A binder for this site has to cover exposed aromatic and aliphatic side chains while also accommodating the backbone groups and charged residues that lie among them. The surface is made mostly of loops, and it belongs to a putative N-acetylmannosamine-6-phosphate 2-epimerase from Bacillota. Structures and binding outcomes alike are computer predictions, not measurements.

The target sequence, which may be one domain of the enzyme: MKIEELKKGLVVSCQATSEEPMRDSSIMGRFAYAAQMGGAVGVRVNGIADILACKQMVKIPVIGIVKHVYPGYWSYITPTLRDVENVYMTGAEIIAIDATKLPKPEGKTTEELLTAVRKEFPDVLLMGDVSTLEEGLAAVELGCDLVSTTLAGYTEYTKNHEDNRIIELQAPDIQLVRELVEQVKIPVVAEGRYWDDTLAAEAFKAGAHNVVIGAGITRPQIITKKIVDNIQAYL

The starting binder, a nanobody: QLQLVESGGGLVQAGGSLRLSCTASGSTIQMGWFRQGPGKEREFVAVIFTSSGTTYYVDSVKGRFTISRDNAKNTLYLQMNSLKSEDTAVYYCAALYESEDAATSYWGKGTRVTVSS

Modelled complex:
Amino acid sequence: MKIEELKKGLVVSCQATSEEPMRDSSIMGRFAYAAQMGGAVGVRVNGIADILACKQMVKIPVIGIVKHVYPGYWSYITPTLRDVENVYMTGAEIIAIDATKLPKPEGKTTEELLTAVRKEFPDVLLMGDVSTLEEGLAAVELGCDLVSTTLAGYTEYTKNHEDNRIIELQAPDIQLVRELVEQVKIPVVAEGRYWDDTLAAEAFKAGAHNVVIGAGITRPQIITKKIVDNIQAYL
Amino acid sequence: QLQLVESGGGLVQAGGSLRLSCTASGSTIQMGWFRQGPGKEREFVAVIFTSSGTTYYVDSVKGRFTISRDNAKNTLYLQMNSLKSEDTAVYYCAALYESEDAATSYWGKGTRVTVSS
């Protein structure tokens, strides 16, 4: 039911990092409210306080994560059973987890983490954030209810080392969306560097269940930078 | 073009010292050193959290290695003292940068450290 509510719709990522001007839970709640007013079918939100603030402001599904960086680990999207429990307790309707092959804290594998999560929370709706086709196939086998291209281009082994733009302005990996849709039977989410209706349309043509847009909607400083950079081509 | 470049590797006698360096500009969450010995998987060595300065080390190097960062020069250091043959490896600098939905990682090409007995 909650997953079906996302179908053919836009999910807005309502997040701000510690150095961003919009870093405030009440502002994240207002972004979520604005997204709902604009017709978004869901929001993606990081951190307990922000998730709770957004849930107070909207009726559409909340996809919850916690970005928790552990020393020496490069997997940080909800990377432990404890992190999943904390998001679960907020009432987020869907929980997204780093389902890449990257090591998980306490020396756990992705298989060990996802197995423990499903055992502890048998009915939770899990989104596997992946960077490769192989990771997506494994996420389905390990019990994810959706797979998302969130980490394509962000892992070292998927990064475009020749693109010098900030990561948020680089092209999304639409080919991964196609490959996942062709090979998995659960919904595929297009996420990561989708900026506008043109890119969202390409993702839907590739077979995405829904598209997630973050920086193109909720990060005014990046939107401004994109405009400034593009103006230079006309001067 | 955010490629991290390590320097300071080389051949050193057991008990000796080396200092590795790596330049990485911008707003990082954590920076660290990893190593890969002959026939082994890449392993964590040391990390520093950029905002707090908190450091963490693998047990095998505690008391011998010191990670530090010079913020004015945007340079990460690994001071390696009392080197052992087991420390022979390619050492990689790594940085994790903040991004909206996902942090972006950068890794260097590595610098070789060989400890002779």

Numbering is sequential along each chain and follows no antibody scheme. All edits are to the binder, and each variant is built on and compared with the incumbent, the best design so far.

The first edit is Tyr106 to Trp, at a residue that rests against the target's Lys159. The predicted result is no net effect on binding. Tryptophan keeps that contact, which suggests that either ring serves, while the binder's Glu100 loses touch with target Gly214. The starting design remains the incumbent.

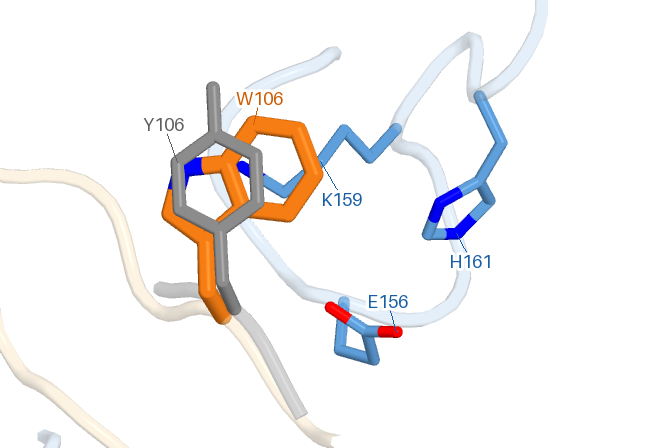
Tyr106 to Trp near target Glu156, Lys159 and His161, with the old side chain gray, the new one orange and target residues blue. Throughout, dashed lines are the polar contacts of just the one model drawn; a bond that most other predictions lack is treated as absent in the text.

Ile29 lies against the target's Val69. Under Ile29 to Pro, predicted binding is worse, and isoleucine stays. The variant has no reliable bound structure, but proline may distort the loop or give up a useful hydrophobic contact.

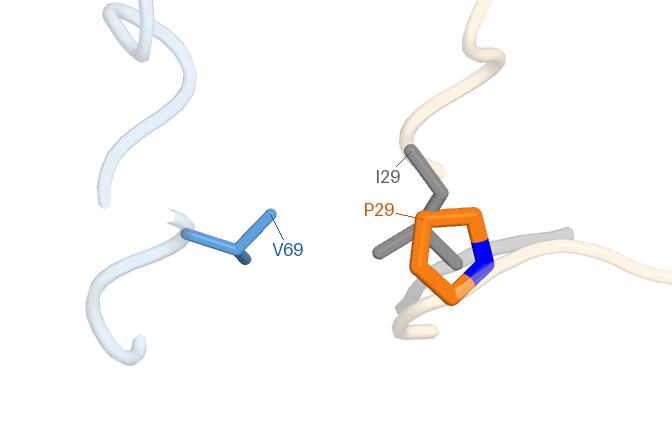
Ile29 to Pro beside target Val69.

Ala95 only grazes the target's Trp74. Ala95 to Thr is computed to be binding-neutral. Its backbone now hydrogen-bonds to Trp74, and the backbone of binder Asp101 to target Lys67. These added bonds bring no evident benefit, and the edit is dropped.

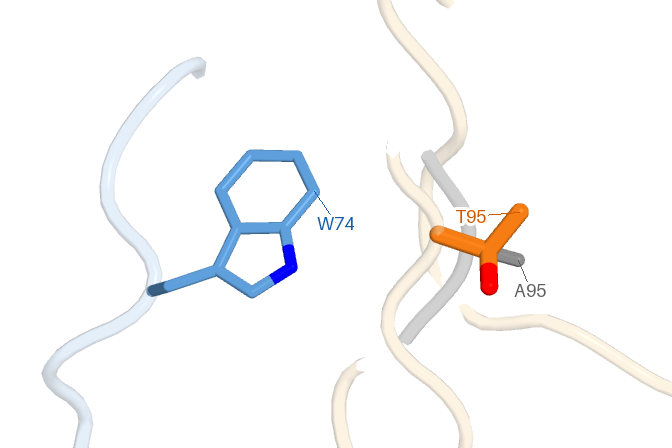
Ala95 to Thr beside target Trp74.

Leu96 sits against the target's Val69 and Trp74. If the binder takes on Leu96 to Glu, its engagement is expected to be impaired, so leucine stays. The new contacts are uncertain, but burying a carboxylate between nonpolar side chains is probably costly.

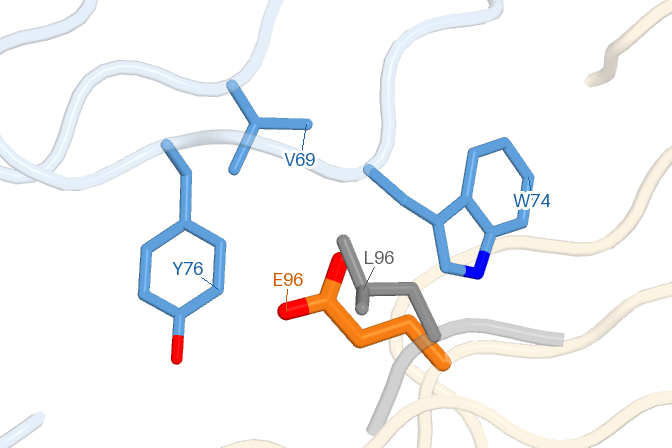
Leu96 to Glu, laid onto the earlier design's pose, with target Val69, Trp74 and Tyr76.

Gln30 touches the same two target residues and hydrogen-bonds to the target backbone at Gly72 and Tyr73. The binder is changed by Gln30 to Ile, and what follows is a predicted impairment. No dependable pose emerges, and the edit is dropped. Isoleucine's side chain cannot form hydrogen bonds, which may leave that backbone without a partner.

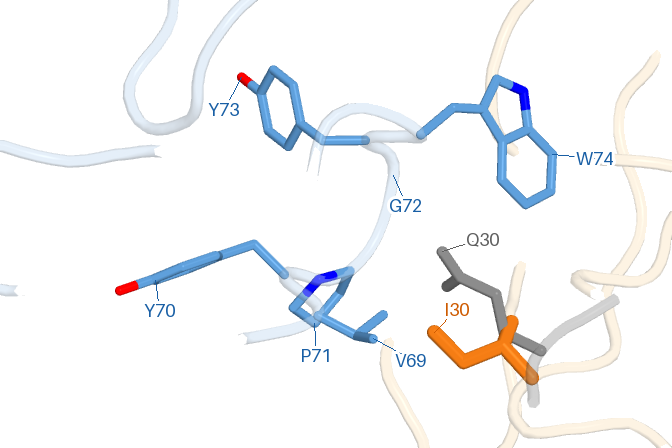
Gln30 to Ile against the target loop from Val69 to Trp74.

Gln30 to Phe replaces the same loop-binding amide with an aromatic ring. Modelled binding is worse, with no trustworthy placement, and glutamine stays. The ring may crowd the loop, though lost hydrogen bonding would account for both edits here.

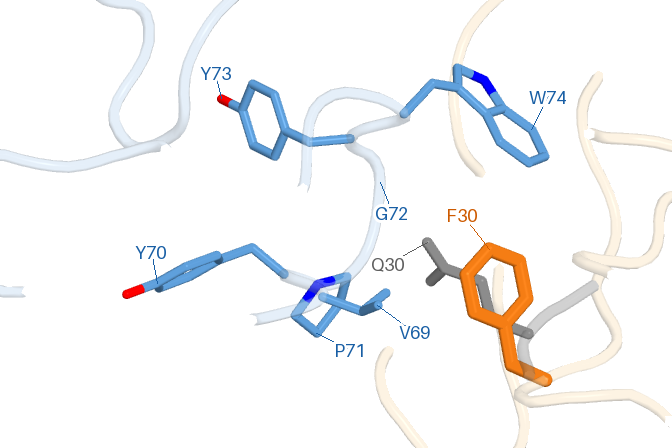
Gln30 to Phe against the target loop from Val69 to Trp74.

Ser105 touches the target's Trp74, and its backbone hydrogen-bonds to target Lys159. Ser105 to Leu is a predicted loss for binding and is set aside. Its contacts cannot be assigned, but a branched hydrocarbon may suit this partly polar spot poorly.

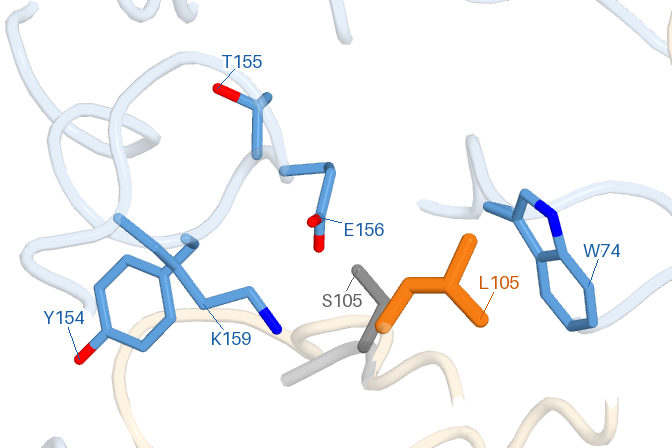
Ser105 to Leu among target Trp74, Tyr154, Thr155, Glu156 and Lys159.

Thr104 lightly brushes the target's Tyr154, Lys159 and Ile167. With Thr104 to Trp, engagement is expected to suffer, and threonine stays. The bound arrangement is unresolved, and there may be too little room for an indole.

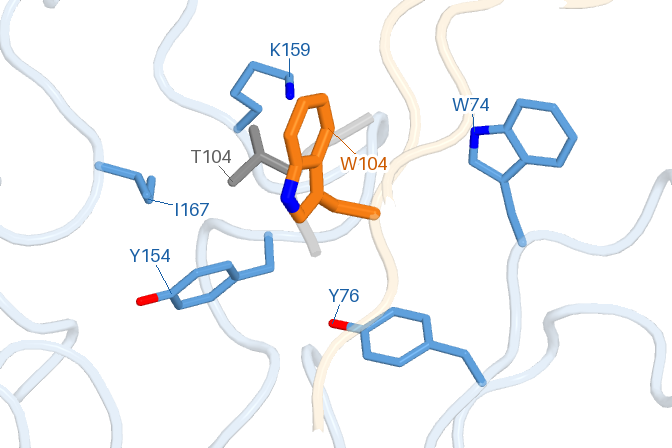
Thr104 to Trp, laid onto the earlier design's pose, with target Trp74, Tyr76, Tyr154, Lys159 and Ile167.

The next variant combines Gln30 to Leu, at the loop-binding amide, with Glu100 to Asn. Glu100 hydrogen-bonds to target Ser13 and the Ala215 backbone, touches Gly214, Ala215 and Arg219, and bonds to Lys67 through its own backbone. The computed result is impaired binding, and neither edit is kept. There is no reliable structure. Losing Gln30 could be explanation enough, but the two effects cannot be separated.

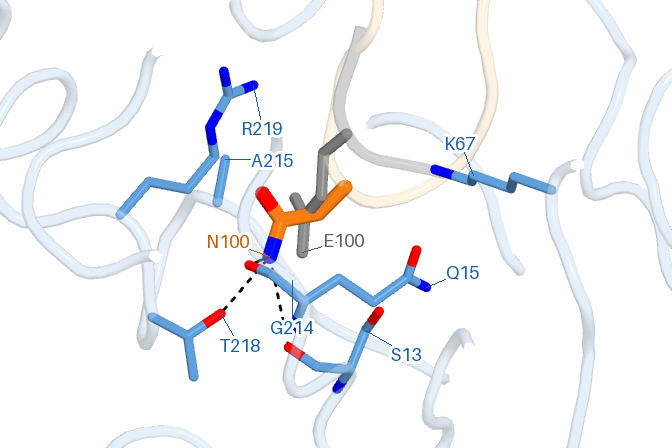
Glu100 to Asn among target residues including Ser13, Lys67, Gly214, Ala215 and Arg219.

Ser105 to Glu puts an acid in place of the serine that meets target Trp74 and Lys159. Under this edit, predicted binding is better, and the variant becomes the incumbent. Glutamate keeps both contacts, reaches target Thr155 and Glu156, and hydrogen-bonds to Trp74 and the Glu156 backbone. The binder's Trp107 also comes against Trp74. A longer side chain with a polar tip seems to find partners beyond serine's reach.

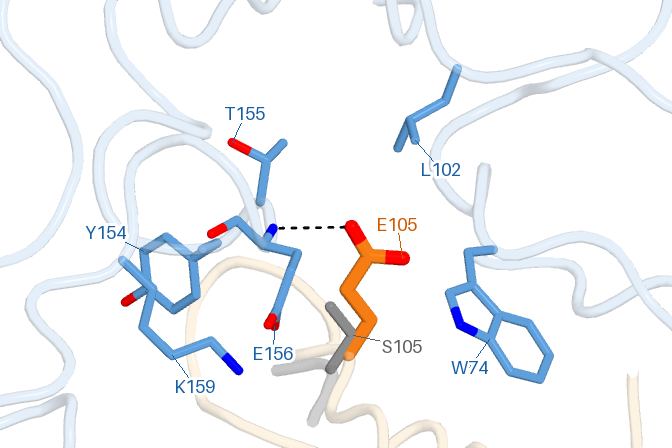
Ser105 to Glu among target Trp74, Leu102, Tyr154, Thr155, Glu156 and Lys159.

Ala103 to Tyr, at a residue resting on target Tyr76, comes together with Glu105 to Lys, which reverses the charge beside target Trp74 and Glu156. The pair is predicted to be binding-neutral and is not kept. Tyrosine spreads across target Lys67, Val69 and Tyr76, with a backbone hydrogen bond to the last. Lysine retains only the contacts serine had, and binder Gln30 loses part of its hold on the loop. Gains and losses may cancel, but neither edit is tested alone.

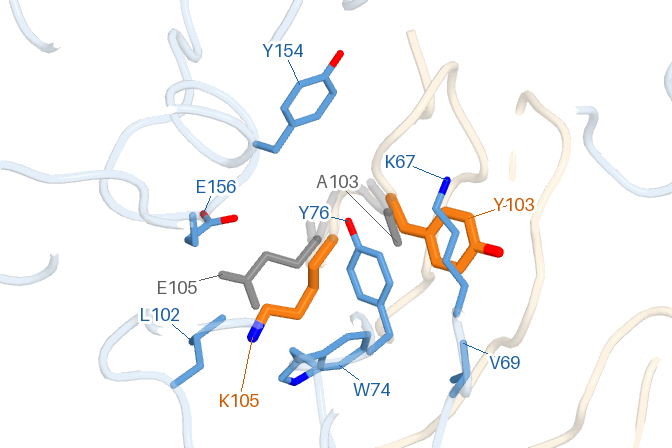
Ala103 to Tyr and Glu105 to Lys, with target residues including Lys67, Val69, Trp74, Tyr76 and Glu156.

Thr104 to Phe alters the residue that skims target Tyr154, Lys159 and Ile167. If the binder takes it on, engagement is expected to be impaired, so the incumbent stands. The pose is uncertain, but as with tryptophan, a large ring may not fit.

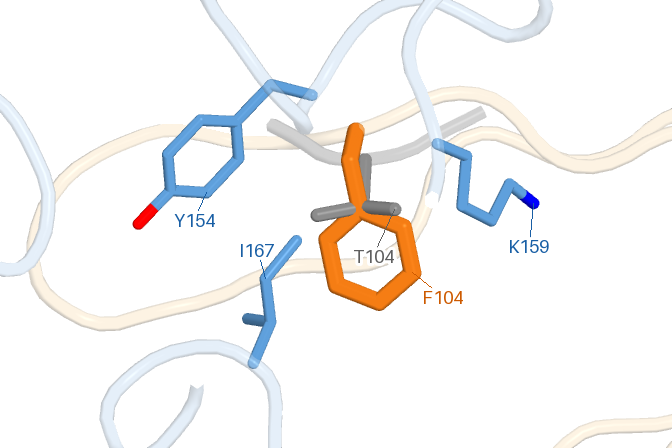
Thr104 to Phe beside target Tyr154, Lys159 and Ile167.

The binder is next changed by Leu96 to Gln and Glu100 to Gly. Leu96 lies on target Val69 and Trp74, while Glu100 in the incumbent forms a salt bridge with target Arg219 and hydrogen bonds with Ala215 and Lys67. What follows is a large predicted enhancement, and both edits enter the incumbent. Gln96 still lies on Trp74 and now hydrogen-bonds to its backbone. Gly100 keeps only the backbone bond to Lys67. Elsewhere, binder Glu98 gains a salt bridge to target Lys67 and contacts with Tyr76, while binder Gln30 leaves Val69. The neutral amide may satisfy the target backbone without burying a charge, and glycine may let the binder's loop relax, but this variant cannot divide the credit.

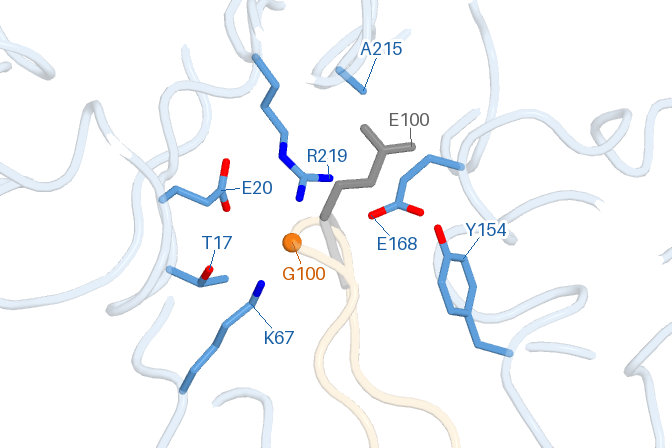
Glu100 to Gly among target residues including Lys67, Ala215 and Arg219.

In this incumbent, Glu105 touches target Trp74 and bonds through its backbone to Lys159. Glu105 to Phe is a large predicted loss for binding, and glutamate stays. No credible complex is available to inspect. Taken with the leucine result, this suggests that the position dislikes hydrophobic bulk despite its aromatic neighbor.

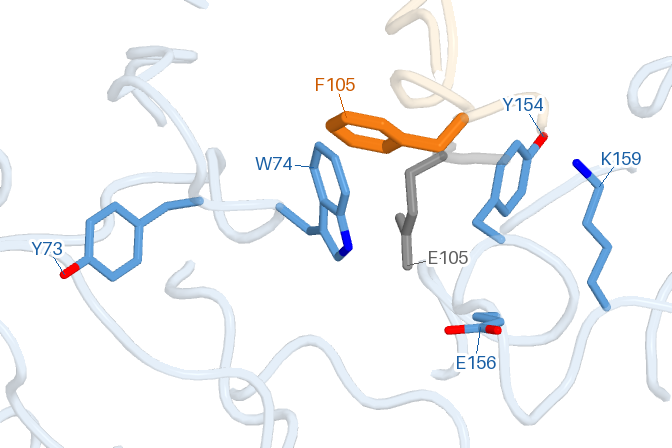
Glu105 to Phe among target Tyr73, Trp74, Tyr154, Glu156 and Lys159.

Gln96 rests on target Trp74 and bonds to its backbone. If the binder takes on Gln96 to Ile, engagement is expected to be greatly impaired, so glutamine stays. Isoleucine touches target Val69 and Trp74 but makes no hydrogen bond. Binder Ile29 loses Val69, and Gln30 loses its bonds to target Tyr70 and Gly72. New bonds from binder Gln1 to the target backbone at Asn160, Asp163 and Asn164 do not appear to compensate. The amide at 96 probably matters in its own right, helping to seat its neighbors on the loop.

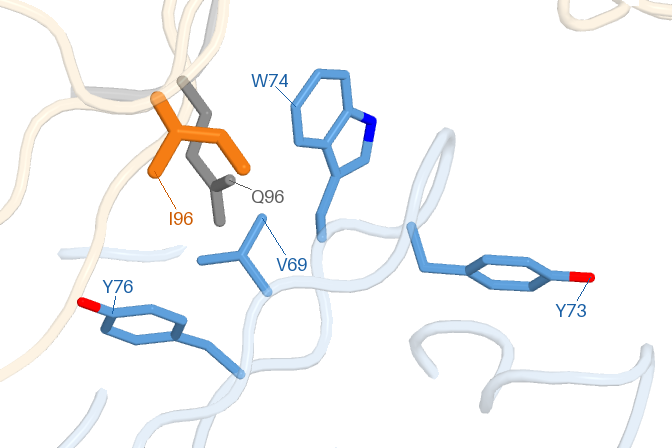
Gln96 to Ile beside target Val69, Tyr73, Trp74 and Tyr76.

Ser99 hydrogen-bonds through its backbone to the target's Arg219. Under Ser99 to Val, predicted binding is better, and the edit is kept. Valine instead lies against target Tyr154 and Glu168, while binder Glu98 gives up its contacts with Lys67 and Tyr76. The added nonpolar packing may outweigh those lost interactions.

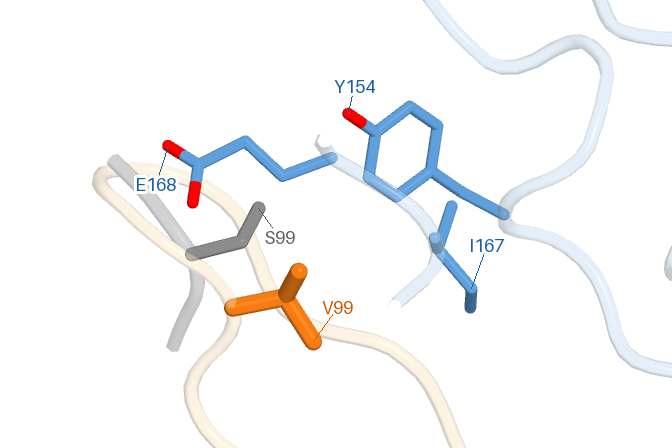
Ser99 to Val beside target Tyr154, Ile167 and Glu168.

The best design overall carries Leu96 to Gln, Ser99 to Val, Glu100 to Gly and Ser105 to Glu. It is predicted to bind far better than the start, and its interface is modelled with confidence.

Its sequence: QLQLVESGGGLVQAGGSLRLSCTASGSTIQMGWFRQGPGKEREFVAVIFTSSGTTYYVDSVKGRFTISRDNAKNTLYLQMNSLKSEDTAVYYCAAQYEVGDAATEYWGKGTRVTVSS

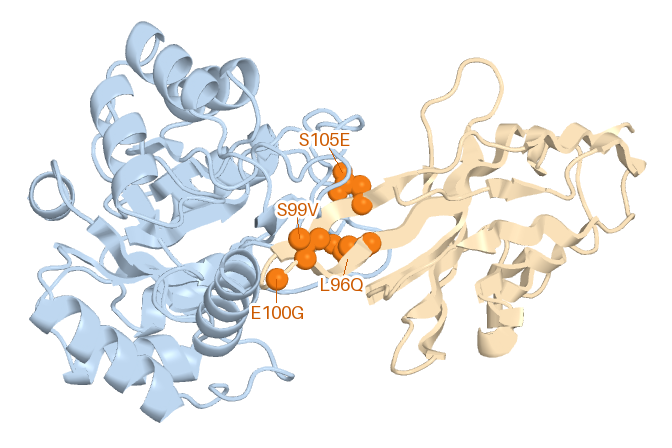
The final complex, with the target pale blue, the binder pale orange and the side chains that differ from the start as orange spheres.

The predictions favor a binder that surrounds the target's Trp74 while hydrogen-bonding to the nearby backbone. That means neutral amides at binder positions 30 and 96, and a long polar side chain at 105, where glutamate has the best support. Binder Ile29, Phe34, Phe44, Val47, Phe49, Tyr56, Ala94 and Trp107 supply the packing along the target loop from Val69 to Trp74, though only Ile29 among them is tested. Near target Tyr154, the predictions favor compact residues, with valine at 99 and threonine at 104. Glycine at 100 is supported only alongside Gln96, and position 106 accepts either tyrosine or tryptophan. They disfavor proline at 29, an acid at 96, large rings at 104, and hydrophobic replacements for the polar side chains at 30, 96 and 105.